Engineer: How does an antibody grip a small patch where acidic and basic side chains sit beside greasy ones and exposed backbone? That is the problem posed by this helix-and-loop site on an RNA polymerase sigma factor 70 region 4 type 2 domain-containing protein from Brevundimonas sp.

The target sequence is: MTTPKSRPKRRRARSSADVLKAAILRLPTNLRDVFVLHRFGGLTYGEIGSHLGIAPDAAEAAFATALARLARTVRICEE

The starting antibody Fv, numbered sequentially along each chain, is: VH: QVQLQESGPGLVKPSETLSLTCTVSGFSLTSYPMHWVRQAPGKGLEWLGVIIFGGRTFYNTPFTSRLTISVDTSKNQFSLKLSSVTAADTAVYYCARSERPVIIHWGQGTLVTVSS VL: EIVLTQSPDFQSVTPKEKVTITCRASQSVSKSLHWYQQKPDQSPKLLIKHASESVSGIPSRFSGSGSGTDFTLTINSLEAEDAATYYCQQNWEASVTFGQGTKLEIK

Structure prediction before any mutation:
Amino acid sequence: MTTPKSRPKRRRARSSADVLKAAILRLPTNLRDVFVLHRFGGLTYGEIGSHLGIAPDAAEAAFATALARLARTVRICEE
Amino acid sequence: QVQLQESGPGLVKPSETLSLTCTVSGFSLTSYPMHWVRQAPGKGLEWLGVIIFGGRTFYNTPFTSRLTISVDTSKNQFSLKLSSVTAADTAVYYCARSERPVIIHWGQGTLVTVSS
Amino acid sequence: EIVLTQSPDFQSVTPKEKVTITCRASQSVSKSLHWYQQKPDQSPKLLIKHASESVSGIPSRFSGSGSGTDFTLTINSLEAEDAATYYCQQNWEASVTFGQGTKLEIK
């Protein structure tokens, strides 16, 4: 859910929260699933691993990758 | 305020089923992983299991045949049942909630004694 | 099962001293290692999360370090109220384990 900044049609300034939500939705499915389960679901990497059929270290790596992508996206959009 | 309170009988006879209830307030049970942890007198902490969203459970291996953890959202309660108890199951039982995903909130604990 | 072995089992310490407690995991737990304090007849209290992250409301004299298999809890200047048993705990796997505990007493 995003809109272009500073244009007249159905436009509102994108907050950091709107940018983050859009960035999460655009993550590749494997990264998004891990990010959502850990950050919002409160699952450990072991629990995520059991849920998704991956090892805990794969879940940890996917979460770190998701965080890095989200941080870059938010920083770029704020510039 | 997050509050957790264990309740149940203080005394259980050998071979019977230990049943405990944790009553919660200040949050939705279905939104956070909920744990049971016990501590035998003079001993360390022993994790029993967790129930996470969707009702999925993970049990400590020695307890998989005897332990059931369940949720009753209409009463804001989650429960522990441990079957076929012996004196070795005498302990203080804690309920606990984790978030992000660290166990942070603990109940006060309730002592259960298994004795004939 | 991931076994956590703490050292020492027991230590008698003088106030103001620096205290170090170690926790060794039987396999890597990355930074999924947490420290708890338990005073007599009380529930455990979280001190340090994710190996080294501070917890709101916990005195700054408590710090943690390590990753993988070797972890340390440090109490930089011991206070009398720090007499308690300390536990490390891992949640790297779905099956959580605790260390056996380290009891600190004040001389």

Analyst: All structures and outcomes here are computed predictions, not measurements. At the start, the heavy chain lies over the target loop around Leu43 and the flanking helices, while the light chain reaches from target Thr44 to Glu60. Each trial is compared with the template, the best design so far.

Engineer: What does light Trp92His do in CDR-L3?

Analyst: Predicted binding is weaker. Tryptophan rests against target Tyr45, Pro56, Asp57 and Glu60, and its backbone hydrogen-bonds to that of Gly46. The histidine variant has no reliable placement; its smaller ring probably cannot cover the same surface.

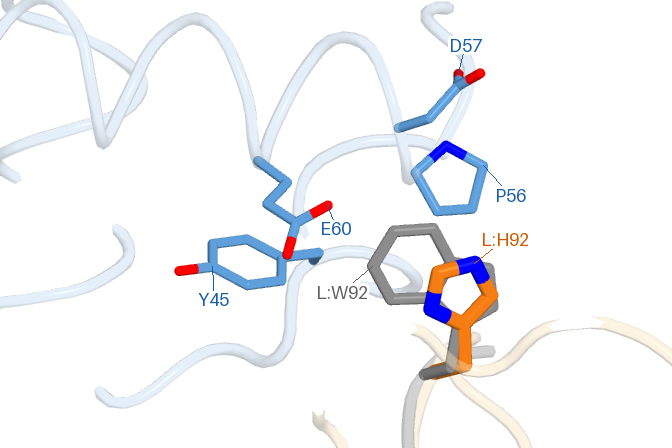
Light Trp92His is overlaid on the template pose by target Tyr45, Pro56, Asp57 and Glu60, with the old side chain gray, the new one orange and target residues blue. Throughout, dashed lines are the polar contacts of just the one model drawn; the text goes by what most predictions agree on, which may be fewer bonds.

Engineer: And light Ala94Leu, in the same loop?

Analyst: It ranks worse. Alanine sits against target Glu47, whereas the leucine variant cannot be positioned with confidence. There may be little room for a larger group.

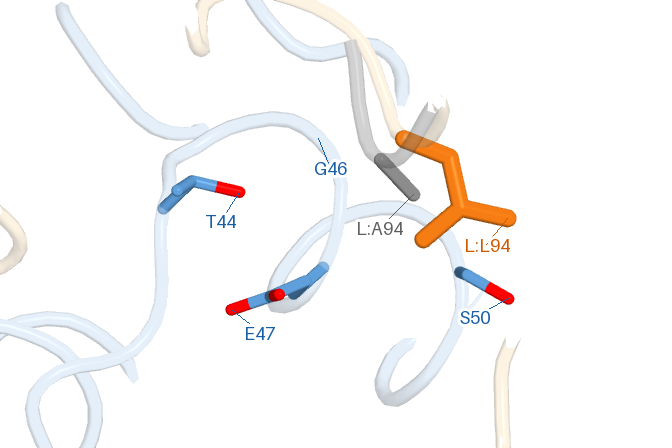
Light Ala94Leu is shown with target Thr44, Gly46, Glu47 and Ser50.

Engineer: What about heavy Pro101Leu in CDR-H3?

Analyst: That is expected to reduce affinity. Proline nestles against target His38, Gly42, Leu43 and Thr44. With leucine the docking is uncertain, perhaps because it projects too far for this close approach.

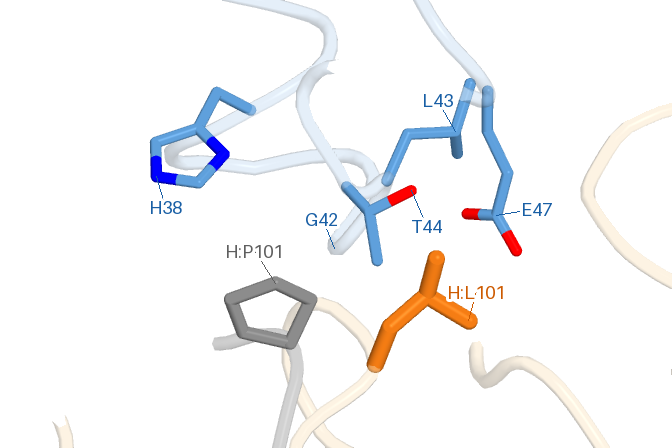
Heavy Pro101Leu is overlaid on the template pose near target His38, Gly42, Leu43 and Thr44.

Engineer: How does heavy Pro101Met compare with the template?

Analyst: Computed binding goes down. No dependable arrangement replaces proline's fit against the target loop, suggesting that even a flexible long side chain is hard to accommodate.

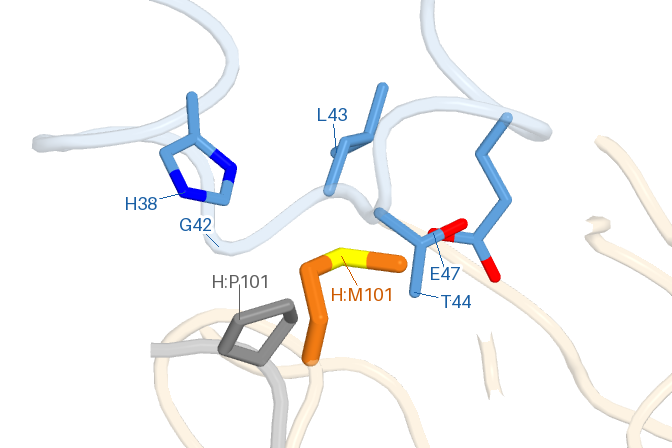
Heavy Pro101Met is overlaid on the template pose near target His38, Gly42, Leu43 and Thr44.

Engineer: What happens with light Asn91Gln in CDR-L3?

Analyst: The mutation is predicted to be harmful. Asparagine touches target Thr44, and the glutamine variant has no trustworthy pose. Both carry an amide, so the extra length is a plausible cause.

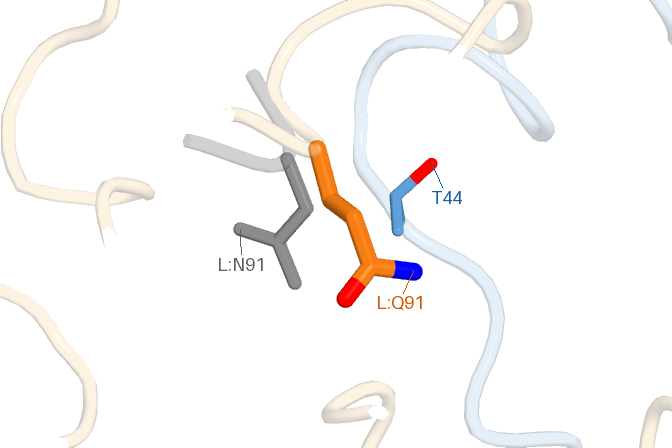
Light Asn91Gln appears beside target Thr44.

Engineer: And heavy Ile52Phe in CDR-H2?

Analyst: It ranks worse. Isoleucine makes a hydrophobic contact with target Leu43, while phenylalanine leaves the complex poorly defined. Since both are nonpolar, size or shape probably matters.

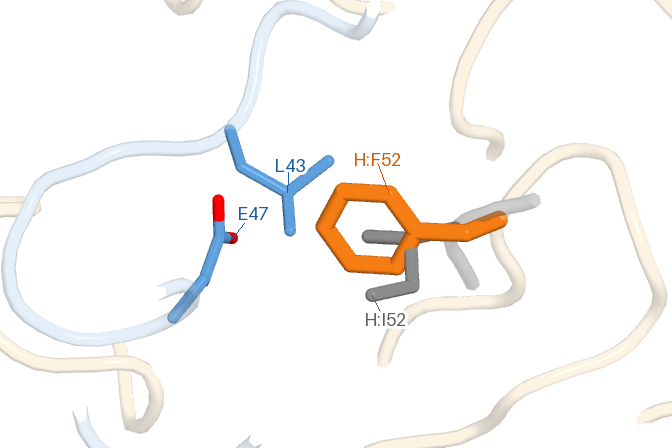
Heavy Ile52Phe is drawn with target Leu43 and Glu47.

Engineer: What does heavy Pro101Thr give?

Analyst: Predicted binding is stronger, and this becomes the template. Threonine keeps proline's contacts with target His38, Gly42 and Thr44 but drops Leu43. That does not explain the gain, though a compact residue without proline's ring may let the loop settle differently.

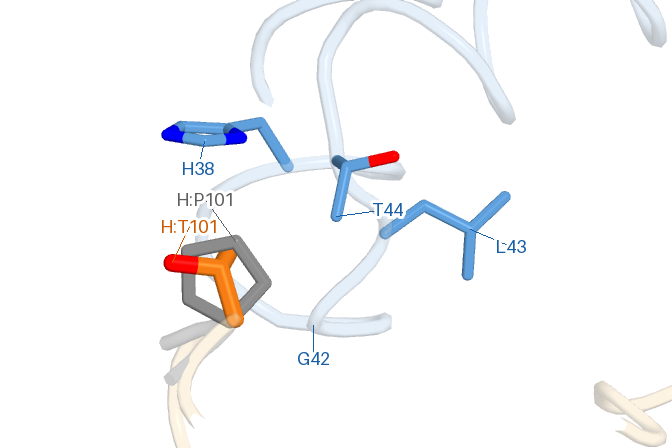
Heavy Pro101Thr is shown with target His38, Gly42, Leu43 and Thr44.

Engineer: How about heavy Phe53Asn in CDR-H2?

Analyst: Computed binding falls sharply. Phenylalanine lies against target Leu37 and Leu43, and no convincing pose emerges with asparagine. A polar amide is probably a poor match for those hydrophobic neighbors.

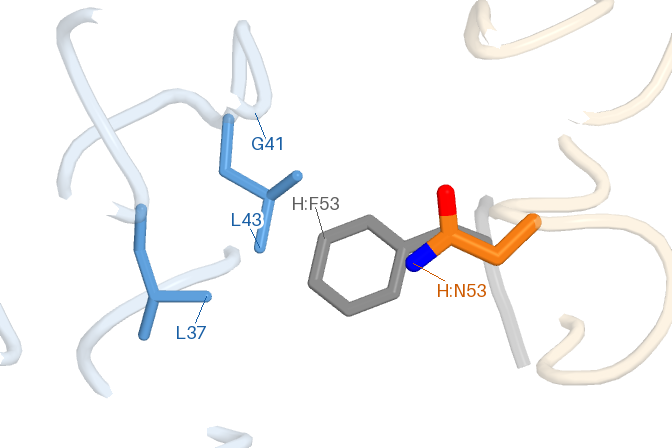
Heavy Phe53Asn is overlaid on the template pose by target Leu37, Gly41 and Leu43.

Engineer: And light Ala94Ser?

Analyst: It ranks far worse. Alanine's contact with target Glu47 gives way to an uncertain placement. Taken with leucine, this suggests that the position tolerates little beyond a methyl group, whether the addition is polar or greasy.

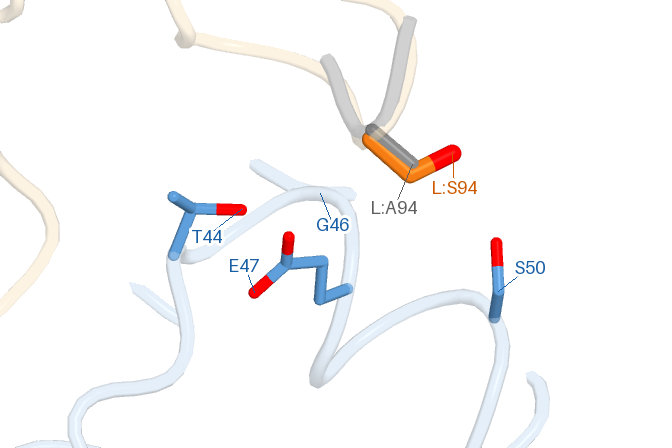
Light Ala94Ser is overlaid on the template pose near target Thr44, Gly46, Glu47 and Ser50.

Engineer: What follows from heavy Thr101Asn?

Analyst: Predicted binding is much weaker. Threonine meets target His38, Gly42 and Thr44, but asparagine's contacts cannot be assigned reliably. Being small and polar seems insufficient; threonine's branching near the backbone may matter.

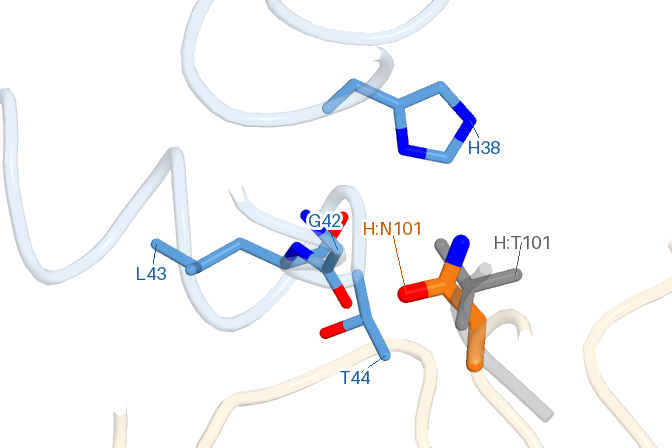
Heavy Thr101Asn appears with target His38, Gly42, Leu43 and Thr44.

Engineer: What about light Ser30Asn in CDR-L1?

Analyst: It is expected to reduce affinity greatly. Serine hydrogen-bonds to target Glu60, and the variant has no settled pose. Asparagine can also donate hydrogen bonds, but its reach and geometry may not suit this carboxylate.

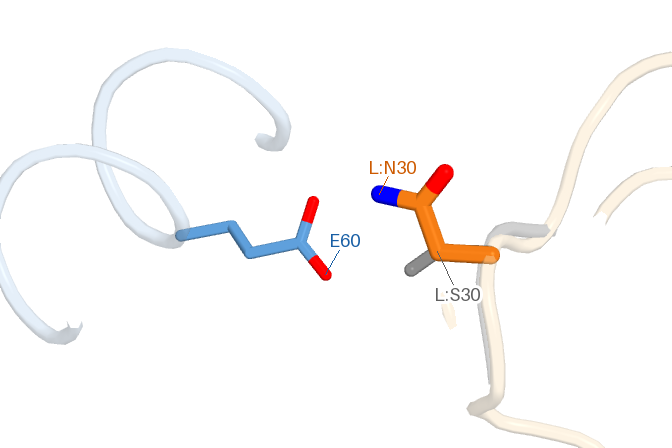
Light Ser30Asn is overlaid on the template pose beside target Glu60.

Engineer: How does heavy Phe53Ile fare?

Analyst: Computed binding goes up, so isoleucine joins heavy Thr101 in the template. Contact shifts from target Leu37 and Leu43 to Gly41. Unlike asparagine, isoleucine keeps the position hydrophobic, and it may fit closer to the glycine than the ring does.

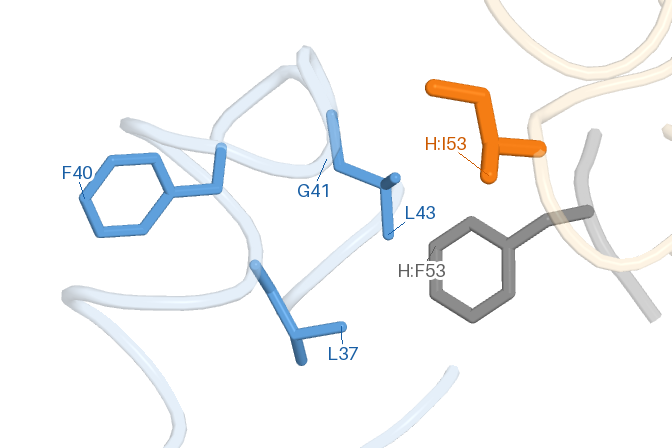
Heavy Phe53Ile is drawn with target Leu37, Phe40, Gly41 and Leu43.

Engineer: What does the reversion heavy Thr101Pro do in this template?

Analyst: It ranks worse. Threonine now touches target Gly42 and Thr44, and proline adds His38 and Leu43 back. The preference for threonine therefore holds in both backgrounds, despite proline's broader contact.

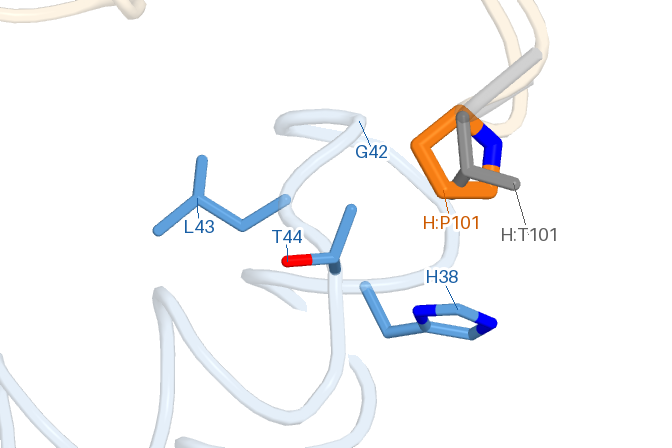
Heavy Thr101Pro is shown with target His38, Gly42, Leu43 and Thr44.

Engineer: And heavy Thr101Trp?

Analyst: That is predicted to be harmful. The antibody docks differently: instead of meeting target Gly42 and Thr44, tryptophan hydrogen-bonds to the backbone of target Gly49 and Ile54, and lies against them and Gly53, Ala55 and Pro56. Its bulk probably cannot fit the original arrangement.

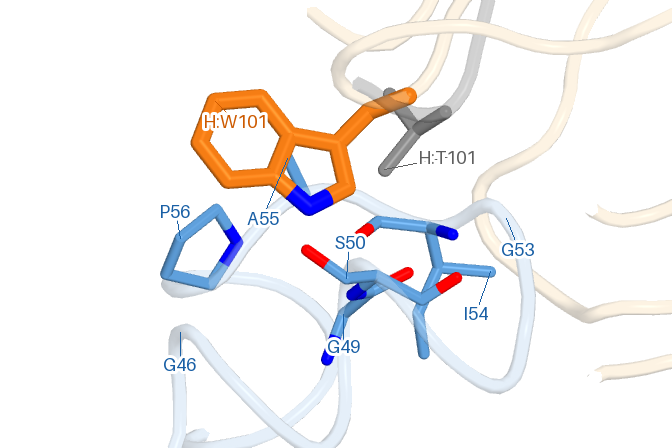
Heavy Thr101Trp is shown near target Gly49, Gly53, Ile54, Ala55 and Pro56, with the template laid onto the variant's pose.

Engineer: What does heavy Ser98Arg do in CDR-H3?

Analyst: It is expected to enhance affinity, and it enters the template. Serine has no consistent target contact, whereas arginine forms a salt bridge with target Glu47 and a hydrogen bond to the backbone of Gly42. Its long, positive side chain apparently reaches partners that serine cannot.

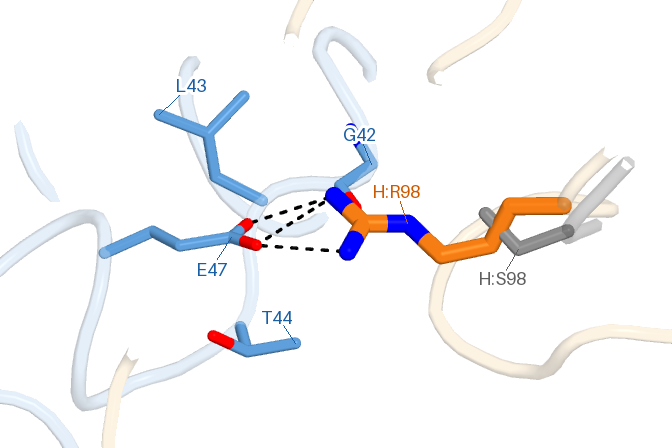
Heavy Ser98Arg appears with target Gly42, Leu43, Thr44 and Glu47.

Engineer: And heavy Phe58Arg in CDR-H2?

Analyst: Predicted binding is weaker. The ring's packing against target Glu47 and Ser50 is traded for a hydrogen bond to Ser50. Nearby, heavy Arg56 stops resting on target Ser50 and hydrogen-bonds to His51. The new bonds seem not to repay the lost packing.

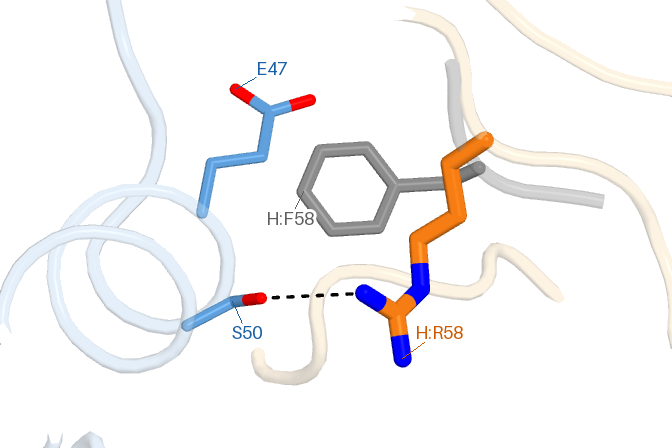
Heavy Phe58Arg is drawn beside target Glu47 and Ser50.

Engineer: What happens with heavy Arg98Met?

Analyst: Computed binding drops steeply. The bonds to target Glu47 and Gly42 disappear, and the antibody takes another pose, with methionine against target Gly53. Methionine is long but neutral, which points to arginine's charged, hydrogen-bonding tip as the useful part.

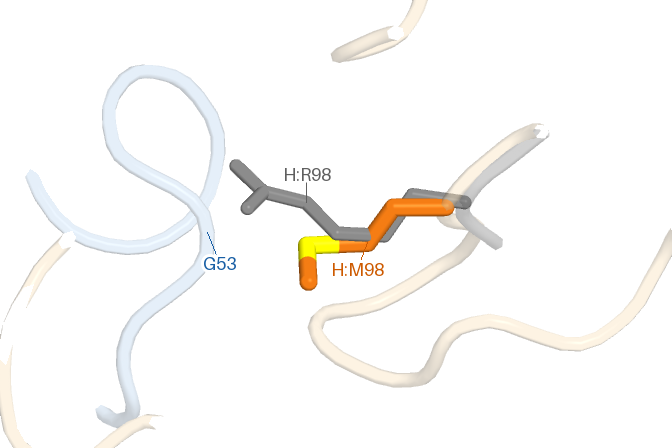
Heavy Arg98Met is shown by target Gly53, with the template laid onto the variant's pose.

Engineer: How about light Glu93Ser in CDR-L3?

Analyst: It is predicted to be harmless, ranking about the same, and the template keeps glutamate. Either residue only grazes target Thr44 and Gly46, so this side chain probably contributes little.

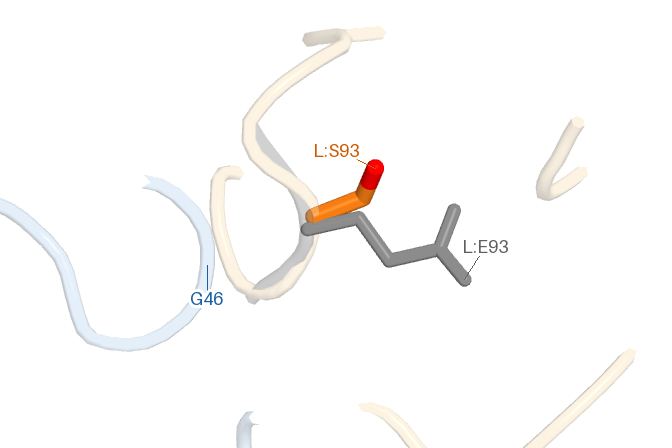
Light Glu93Ser appears beside target Gly46.

Engineer: Which design comes out best overall?

Analyst: The one carrying heavy Phe53Ile, Ser98Arg and Pro101Thr, with the light chain unchanged. It ranks far better than the start, and its interface is predicted with confidence.

Its sequence is: VH: QVQLQESGPGLVKPSETLSLTCTVSGFSLTSYPMHWVRQAPGKGLEWLGVIIIGGRTFYNTPFTSRLTISVDTSKNQFSLKLSSVTAADTAVYYCARRERTVIIHWGQGTLVTVSS VL: EIVLTQSPDFQSVTPKEKVTITCRASQSVSKSLHWYQQKPDQSPKLLIKHASESVSGIPSRFSGSGSGTDFTLTINSLEAEDAATYYCQQNWEASVTFGQGTKLEIK

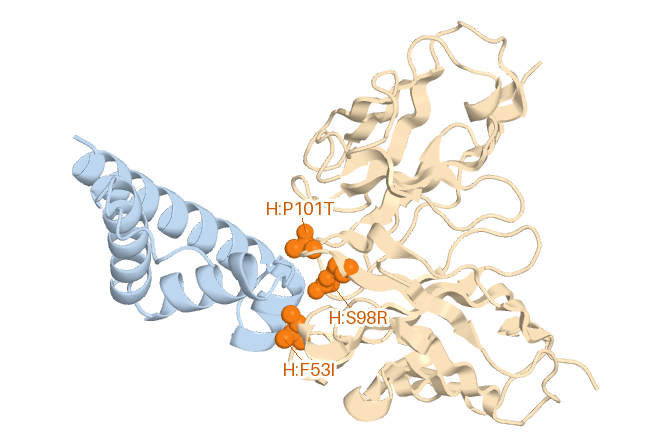
The whole final complex has the target in pale blue and the binder in pale orange, with side chains that differ from the start as orange spheres.

Engineer: So what does this target want from a binder?

Analyst: On the heavy chain, the predictions favor branched hydrophobic residues, Ile52 and Ile53, against target Leu43 and Gly41, and aromatic Phe58 over target Glu47 and Ser50. They also favor positive heavy Arg98, linking target Glu47 and the Gly42 backbone, and compact heavy Thr101, whose remaining contact is target Thr44. Heavy Arg56 hydrogen-bonds to the backbone of target Ser50, and heavy Arg100 sits near the like charge of target Arg39, but neither position is tested.

On the light chain, they favor the broad ring of Trp92 across target Tyr45, Pro56, Asp57 and Glu60, the Ser30 hydroxyl at target Glu60, the short amide of Asn91 at target Thr44, and small Ala94 against target Glu47.

They disfavor enlarging those small light-chain residues or shrinking light Trp92. On the heavy chain, they argue against a ring at 52, a polar amide at 53, arginine at 58, losing the charged tip at 98, and anything longer than threonine at 101.